The target is a B12-binding domain-containing protein from Methanolobus, possibly just one domain of it.

Target sequence: MTDPKLSCQDIIEMARHSIITLDDKEAEFAAQEALDAGLDPVDFIEKGFVEGMREIGDRFEEGKASLVQIFAASRIMDAGMNVLKPRLSKKDKGFCFFGNIAMNA

The site is largely helical and mixes hydrophobic side chains with many charged ones. The binder is an antibody Fv, with VH and VL each numbered sequentially.

Starting design: VH: EVQLVQSGAEVKKPGASVKVSCKASGYSFDFLYDHWVRQAPGQGLEWIGYISLNEGTITYRRKFQGRVTMTADTSTSTVYMELSSLRSEDTAVYYCARSLGRQSALGYWGQGTLVTVSS VL: DVQVTQSPSSLSASVGDRVTITCRSSQSVQDIYGEEPLSWYLHKPGKAPQLLIYEASRLRSGVPDRFSGSGSGTDFTLTISSLQPEDFATYYCQQTVSTPFTFGQGTKVEIK

This is the structural model for those sequences.
């Protein structure tokens, strides 16, 4: 029996947070943890990196973020995506489907 | 699920030192922030400091500077907090806790280690 | 240092009540990215603290949605919409915008 890993929610939240705080190391770490946990890469990207980009976009529309921040965030997402790209395939499986995200509603 | 497992309770005399361990399992050790927090009887939570191998930094709350030492052993995924020159007011439950970023919340907690300092 | 102060220090309530706890910081907790690293914890004697809310208003996975956080800048609120028997505990806020990462003094929620 292997030791527990980071929860799917924590991995996804780390990805979102890395975009907001412009942290390429956090983005790369979250992407690697997602691969190691067997998360669906598309779902991870959507709920993590894309959600972070959406939040920065919302702040930009409110005048609370700049185009420079959006460009910087795009580069952070690229850093995370580069970790995922060599491993994106239909053979990847495992899915943090039943992490805490889906419960208590 | 990440678990932080701390060493057992300690009873010490004033002037001694105590070293509490906190072992994590199951993931990369060098990107996380390992905090220590204590709670003395009848008191609230008190942040002591953190160590991060990723940043290469160790930060202590000023009141503990000079008495506290935080170290890590990456081969065993274990962090330590040593508190020296113990006084009776150091009697507390000591928690290790982890955050995933320097300004992130403390999402993971050890079970606590009771340190009793009595004459 | 940024200090955070909770109000009230204690309260008595019945199951089903709406409970509101406030946390006020001595300085803004908004960081340079517009995030607000203000967190709420539940703590019961003999157990580790449990994270409920992070970034002022984000609900930790697995925490019931009767818990919610709101506020910005210096004033923050934890709300429990319908108190349950397992919610009788001490609640702490914490700022993590700058070291030392200070906690509030705690709010004890007791059964009436």
């Amino acid at each position: 029996m292997t030791d527990p890993k980071l929860s799917c929610q924590d991995i996804i939240e780390m990805a979102r947070h890395s975009i907001i705080t412009l942290d390429d190391k956090e983005a790369e770490f979250a992407a690697q943890e997602a691969l190691d946990a067997g998360l669906d890469p598309v779902d991870f990207i959507e709920k993590g990196f894309v959600e972070g980009m959406r939040e920065i976009g919302d702040r930009f529309e409110e005048g609370k973020a700049s185009l420079v921040q959006i460009f910087a965030a795009s580069r952070i997402m690229d850093a995370g995506m580069n970790v995922l790209k060599p491993r994106l395939s239909k053979k990847d499986k495992g899915f943090c489907f039943f992490g805490n995200i889906a419960m208590n509603a | 699920e990440v678990q932080l497992v701390q060493s057992g309770a300690e009873v010490k005399k004033p002037g001694a030192s105590v070293k509490v361990s906190c072992k994590a399992s199951g993931y990369s050790f060098d990107f996380l922030y390992d905090h220590w927090v204590r709670q003395a009887p009848g008191q609230g939570l008190e942040w002591i400091g953190y160590i991060s191998l990723n940043e290469g930094t160790i930060t202590y709350r000023r009141k503990f500077q000079g008495r506290v030492t935080m170290t890590a052993d990456t081969s065993t995924s274990t962090v330590y907090m040593e508190l020296s020159s113990l006084r009776s007011e150091d009697t507390a439950v000591y928690y290790c806790a982890r955050s995933l970023g320097r300004q992130s919340a403390l999402g993971y907690w050890g079970q606590g280690t009771l340190v009793t300092v009595s004459s | 240092d940024v200090q955070v102060t909770q109000s009230p220090s204690s309260l008595s309530a019945s199951v089903g009540d709406r409970v509101t706890i406030t946390c006020r910081s001595s300085q803004s907790v908004q960081d340079i990215y517009g995030e607000e690293p203000l967190s709420w914890y539940l703590h019961k004697p003999g157990k580790a603290p449990q994270l409920l809310i992070y970034e002022a208003s984000r609900l930790r996975s697995g925490v019931p949605d009767r818990f919610s956080g709101s506020g910005s800048g210096t004033d923050f609120t934890l709300t429990i919409s319908s108190l349950q028997p397992e919610d009788f505990a001490t609640y702490y806020c914490q700022q993590t915008v700058s070291t030392p990462f200070t906690f509030g003094q705690g709010t004890k929620v007791e059964i009436k």

The structures are computed, not measured, and whether binding improves, weakens or holds is likewise predicted computationally. At the start, VH lies against target Leu6, Asp10, Met14 and Phe29, while VL meets target Glu13, Arg16, Ile20 and Arg59, among others. Each mutant is made from and compared with the template, the best design so far.

What happens with VH Leu100Tyr and Ser104Leu, both in CDR-H3?

Result: The mutant ranks far lower. In the template, VH Leu100 rests against target Asp10 and Met14, and VH Ser104 grazes target His17. The mutant cannot be placed reliably, so its contacts offer no explanation.

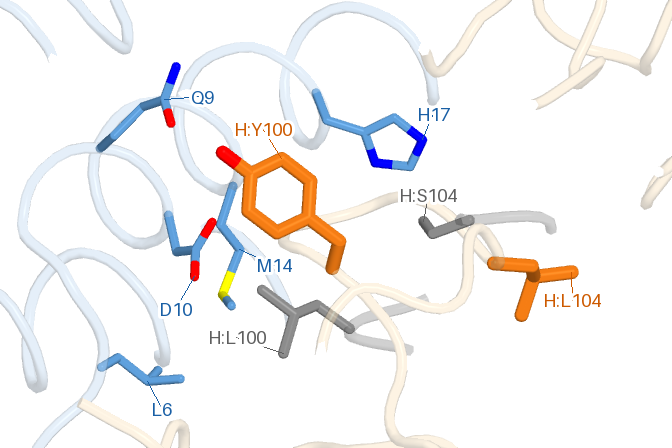
VH Leu100Tyr and Ser104Leu are overlaid on the template's pose, with old side chains gray, new ones orange, and target Leu6, Gln9, Asp10, Met14 and His17 blue. Each close-up shows one of several predicted models, with close polar atoms joined by dashes; the discussion ignores those that don't recur across predictions.

How about VH Phe31Asn in CDR-H1 with VL Arg58Glu in CDR-L2?

Result: The calculation strongly disfavors the pair. VH Phe31 normally covers target Lys25, Glu26 and Phe29, while VL Arg58 forms a salt bridge with target Glu55 despite lying near target Arg16 and Arg59. Losing the ring or reversing the charge could be responsible, but no dependable structure emerges.

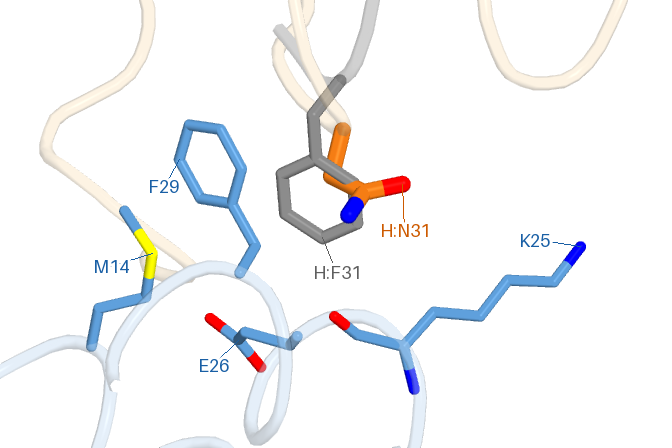
VH Phe31Asn is overlaid on the template's pose near target Met14, Lys25, Glu26 and Phe29.

And if VH Phe31Asn comes with VL Ser61Leu in CDR-L2?

Result: This is a poorer predicted binder. Along with the ring, it gives up a serine hydroxyl that hydrogen-bonds to target Gln9. Its placement is uncertain, and the two effects cannot be separated.

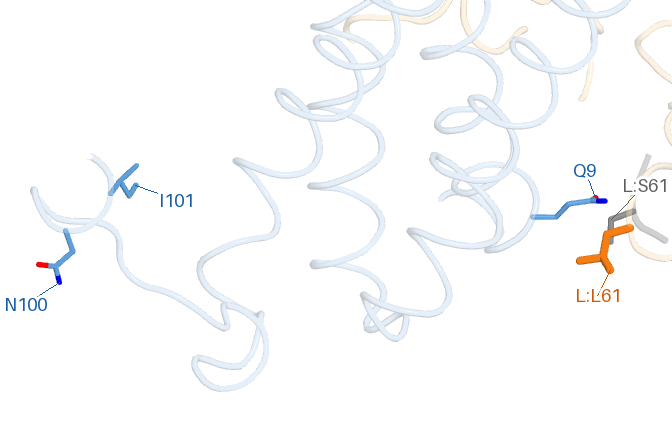
VL Ser61Leu is shown with target Gln9, Asn100 and Ile101.

What do VH Asn54Arg in CDR-H2 and VH Gly107Thr in CDR-H3 do together?

Result: The mutant ranks far higher and becomes the template. Neither old residue had a lasting contact. Now VH Arg54 forms a salt bridge with target Asp23, and VH Thr107 brushes target Asp10. Target Arg16 also switches partners from VL Glu35 to VL Glu55. The new charge pair at VH Arg54 is a plausible contributor, but neither substitution is tested alone.

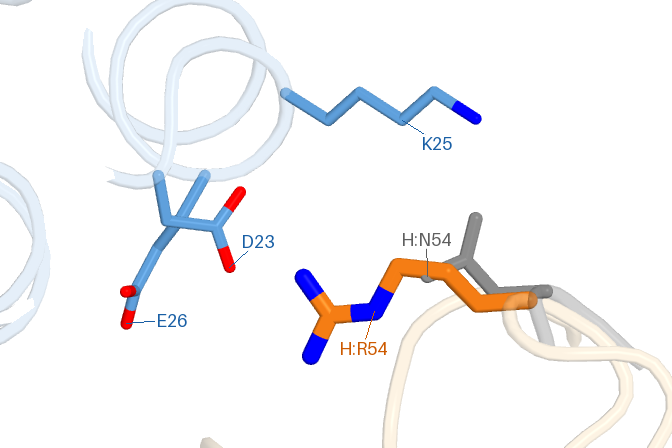
VH Asn54Arg is shown with target Asp23, Lys25 and Glu26.

Where does VH Phe31His rank when paired with VL Arg60Gln in CDR-L2?

Result: It ranks lower. Histidine keeps contact with target Phe29 but loses Lys25 and Glu26. Neutral glutamine only skims target Asp10, where arginine made a salt bridge. Either loss could matter.

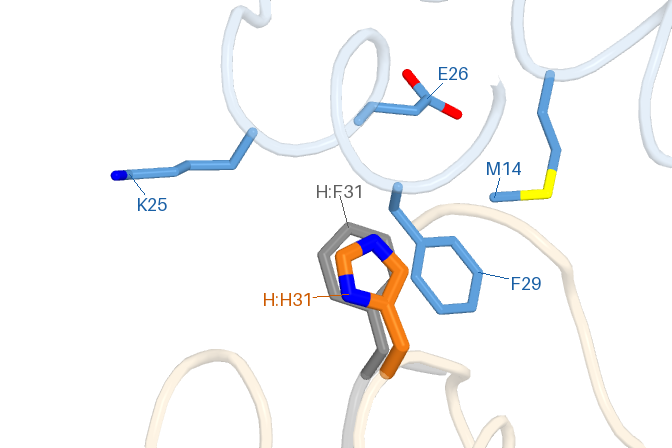
VH Phe31His appears with target Met14, Lys25, Glu26 and Phe29.

What does one added methyl group, VH Gly101Ala in CDR-H3, do?

Result: The calculation favors it, and it joins the template. Glycine had no stable contact, whereas alanine lightly touches target His17 and Glu26. Target Arg16 returns to VL Glu35. The methyl may fill a small gap or restrain the loop, though such light contacts do not settle the cause.

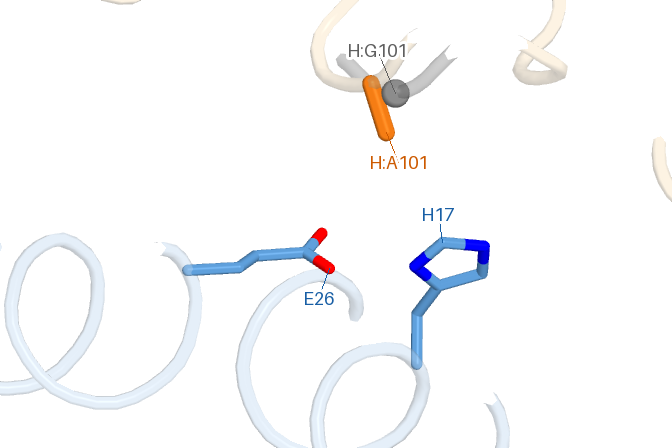
VH Gly101Ala appears with target His17 and Glu26.

How does VH Leu100Ser fare?

Result: It is a much poorer predicted binder. Leucine fits against target Asp10 and Met14, and the mutant has no trustworthy placement. Small, polar serine probably cannot supply the same hydrophobic packing.

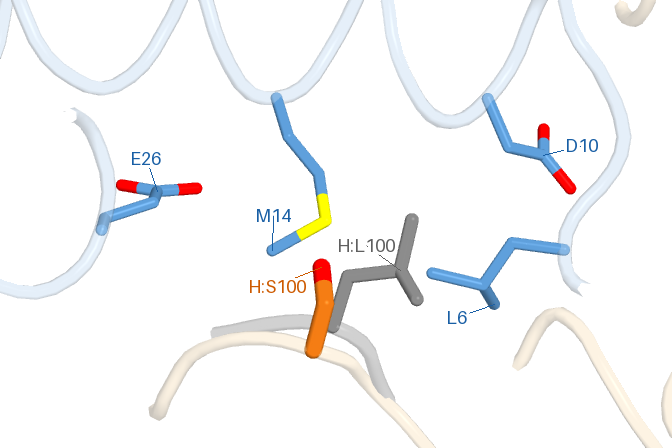
VH Leu100Ser is overlaid on the template's pose near target Leu6, Asp10, Met14 and Glu26.

What about VH Leu100Phe?

Result: The ranking is about the same, and leucine stays. Phenylalanine preserves the contacts with target Asp10 and Met14, suggesting that hydrophobic bulk matters more than exact shape. A ring is therefore tolerated here, and the earlier drop with tyrosine could reflect its hydroxyl or the accompanying VH Ser104Leu.

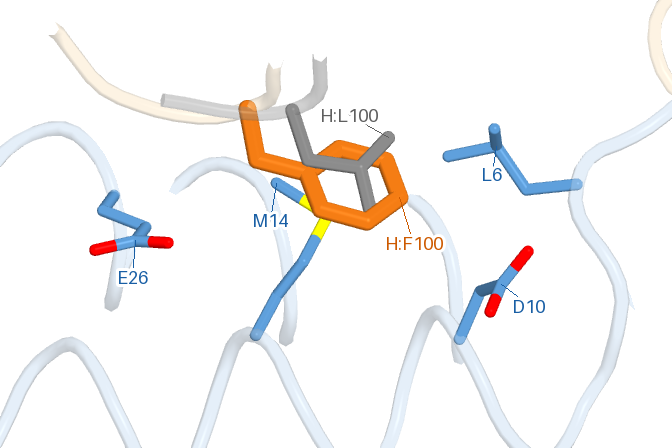
VH Leu100Phe is shown with target Leu6, Asp10, Met14 and Glu26.

What follows from exchanging aromatics in CDR-H3 with VH Tyr108Trp?

Result: The calculation disfavors it. Tyrosine lies against target Leu6 and hydrogen-bonds to target Asp10. Tryptophan touches both but lacks that bond, and VH Leu100 loses contact with target Asp10. The tyrosine hydroxyl seems the better partner for this carboxylate.

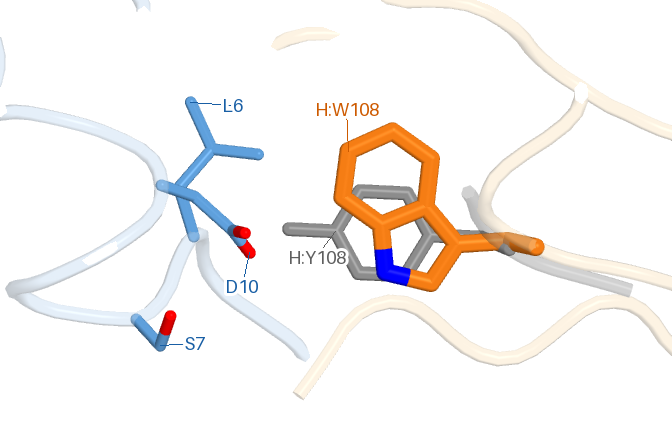
VH Tyr108Trp is shown with target Leu6, Ser7 and Asp10.

How does VH Phe31Tyr combine with VL Tyr33Thr in CDR-L1?

Result: Together they rank far lower. In the current template, VH Phe31 reaches target Met14, Lys25, Glu26 and Phe29, of which tyrosine keeps only Met14 and Phe29. VL Thr33 still touches target Thr21 but loses the hydrogen bond to its backbone, presumably for lack of reach. Both substitutions may contribute.

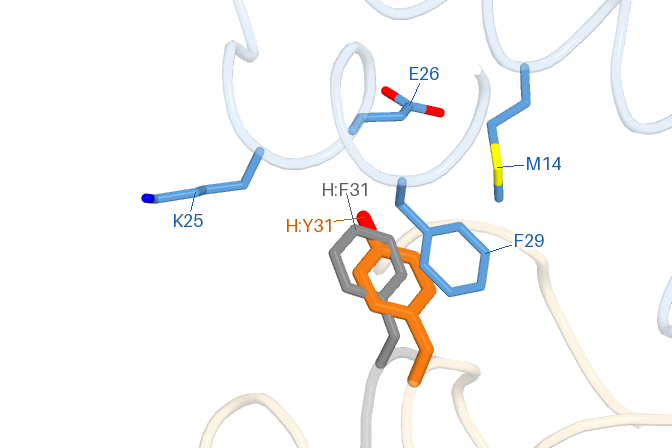
VH Phe31Tyr appears with target Met14, Lys25, Glu26 and Phe29.

What does the charge reversal VL Arg60Glu bring?

Result: It gives a poorer predicted binder. The salt bridge to target Asp10 is replaced by neighboring negative charges, which likely turns attraction into repulsion.

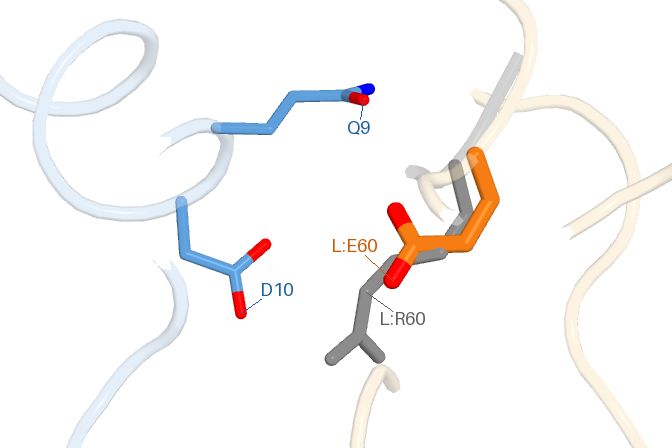
VL Arg60Glu appears with target Gln9 and Asp10.

How does a flexible hydrophobic side chain, VH Phe31Met, compare?

Result: This mutant ranks lower. Methionine retains target Lys25 and Phe29 but loses Met14 and Glu26. Here the position is changed alone, and the outcome suggests that the broad, flat ring covers this patch in a way that hydrophobicity alone does not ensure.

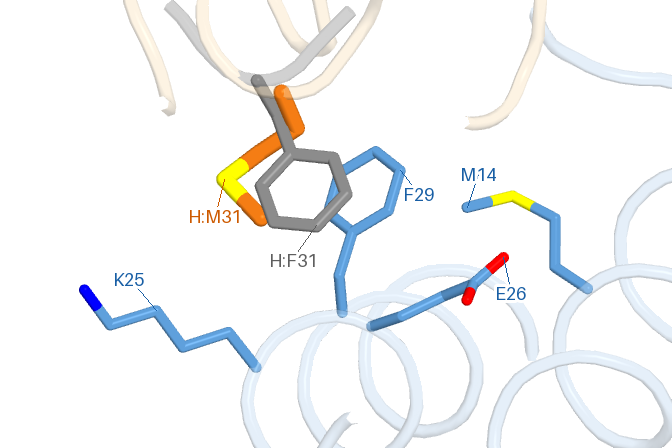
VH Phe31Met is shown with target Met14, Lys25, Glu26 and Phe29.

What happens when VH Gly56Asp adds a charge to CDR-H2?

Result: Predicted binding is essentially unchanged, and glycine stays. Neither residue makes a persistent contact with the target, which probably explains the indifference.

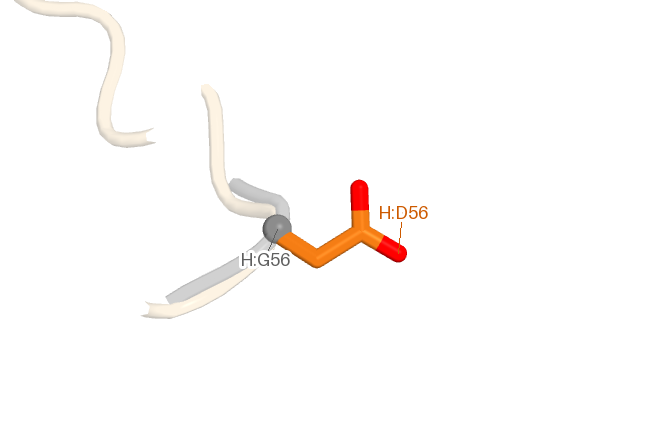
VH Gly56Asp is shown with no target residue close enough to draw.

What about an aromatic ring in CDR-L2, VL Arg60Phe?

Result: It is disfavored by the calculation. Phenylalanine merely grazes target Asp10, and a hydrogen bond gained between VL Ser61 and target Gln9 apparently does not compensate. Glutamine, glutamate and phenylalanine all forfeit the salt bridge, pointing to a preference for positive charge here.

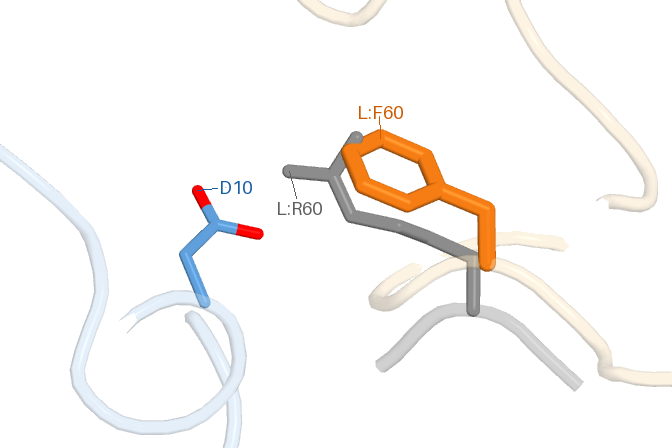
VL Arg60Phe is shown with target Asp10.

Where does VL Glu35Trp in CDR-L1 land?

Result: It ranks about level with the template and is not kept. Glutamate touches target Ile20 and forms salt bridges with target Arg16 and Arg59, but sits near the like charge of target Glu55. Tryptophan instead spreads over target Ile20, Glu55, Ile56 and Arg59, while VL Glu55 takes over target Arg16. The gains and losses may cancel.

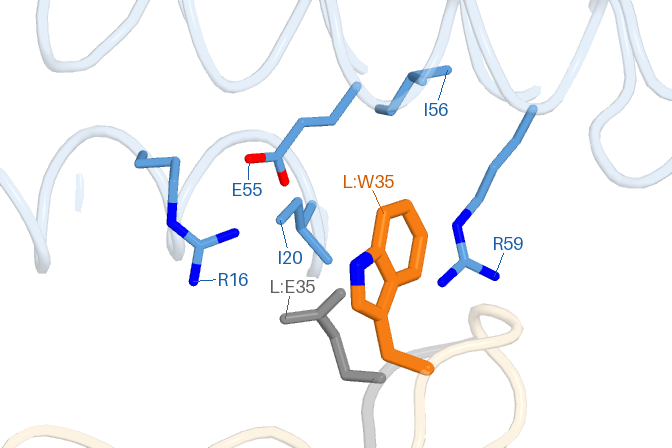
VL Glu35Trp appears with target Arg16, Ile20, Glu55, Ile56 and Arg59.

And VL Glu35Leu at the same position?

Result: This is a better predicted binder and becomes the template. Leucine keeps the contact with target Ile20, shedding both glutamate's salt bridges and its charge conflict. VL Glu55 again pairs with target Arg16, and VL Arg58 gains a salt bridge to target Glu13. Since tryptophan also removes the charge without a net gain, leucine's smaller size may better suit this arrangement.

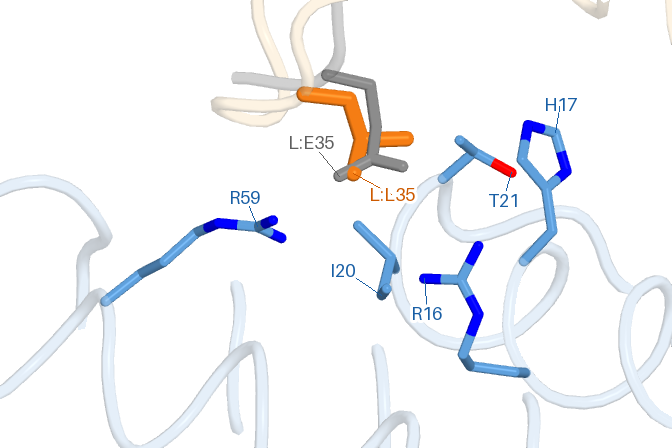
VL Glu35Leu appears with target Arg16, His17, Ile20, Thr21 and Arg59.

The best design overall carries VH Asn54Arg, Gly101Ala and Gly107Thr with VL Glu35Leu. It ranks far higher than the start, and its interface is predicted with confidence.

Final design: VH: EVQLVQSGAEVKKPGASVKVSCKASGYSFDFLYDHWVRQAPGQGLEWIGYISLREGTITYRRKFQGRVTMTADTSTSTVYMELSSLRSEDTAVYYCARSLARQSALTYWGQGTLVTVSS VL: DVQVTQSPSSLSASVGDRVTITCRSSQSVQDIYGLEPLSWYLHKPGKAPQLLIYEASRLRSGVPDRFSGSGSGTDFTLTISSLQPEDFATYYCQQTVSTPFTFGQGTKVEIK

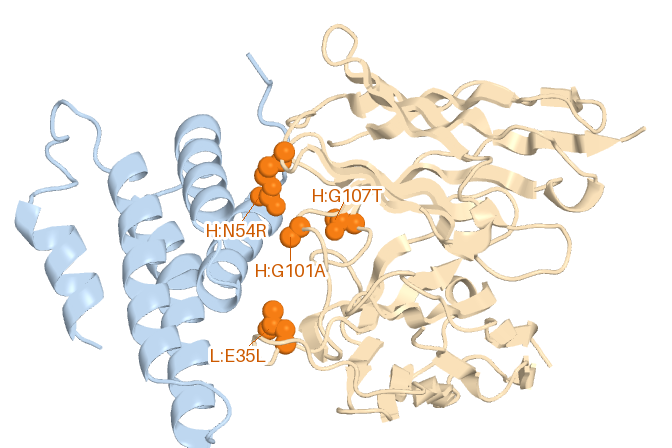
The final complex shows the target in pale blue, the binder in pale orange, and side chains that differ from the start as orange spheres.

What, then, does this target want? On VH, the predictions favor Phe31 over the patch around target Met14 and Phe29, leucine or phenylalanine at position 100 against target Met14, and alanine over glycine at 101. They favor VH Arg54, facing target Asp23, and VH Thr107 as a pair. Target Asp10 is best served by a hydrogen bond from VH Tyr108 and a salt bridge from VL Arg60, and target Ile20 by a medium-sized hydrophobic residue at VL 35.

VL Tyr33, by target Thr21, and VL Arg58, by target Glu13 and Glu55, look worth keeping, although each is changed only in a double mutant. The predictions argue against replacing VH Phe31, putting a small polar residue at VH 100, or removing the hydroxyl and positive charge that meet target Asp10.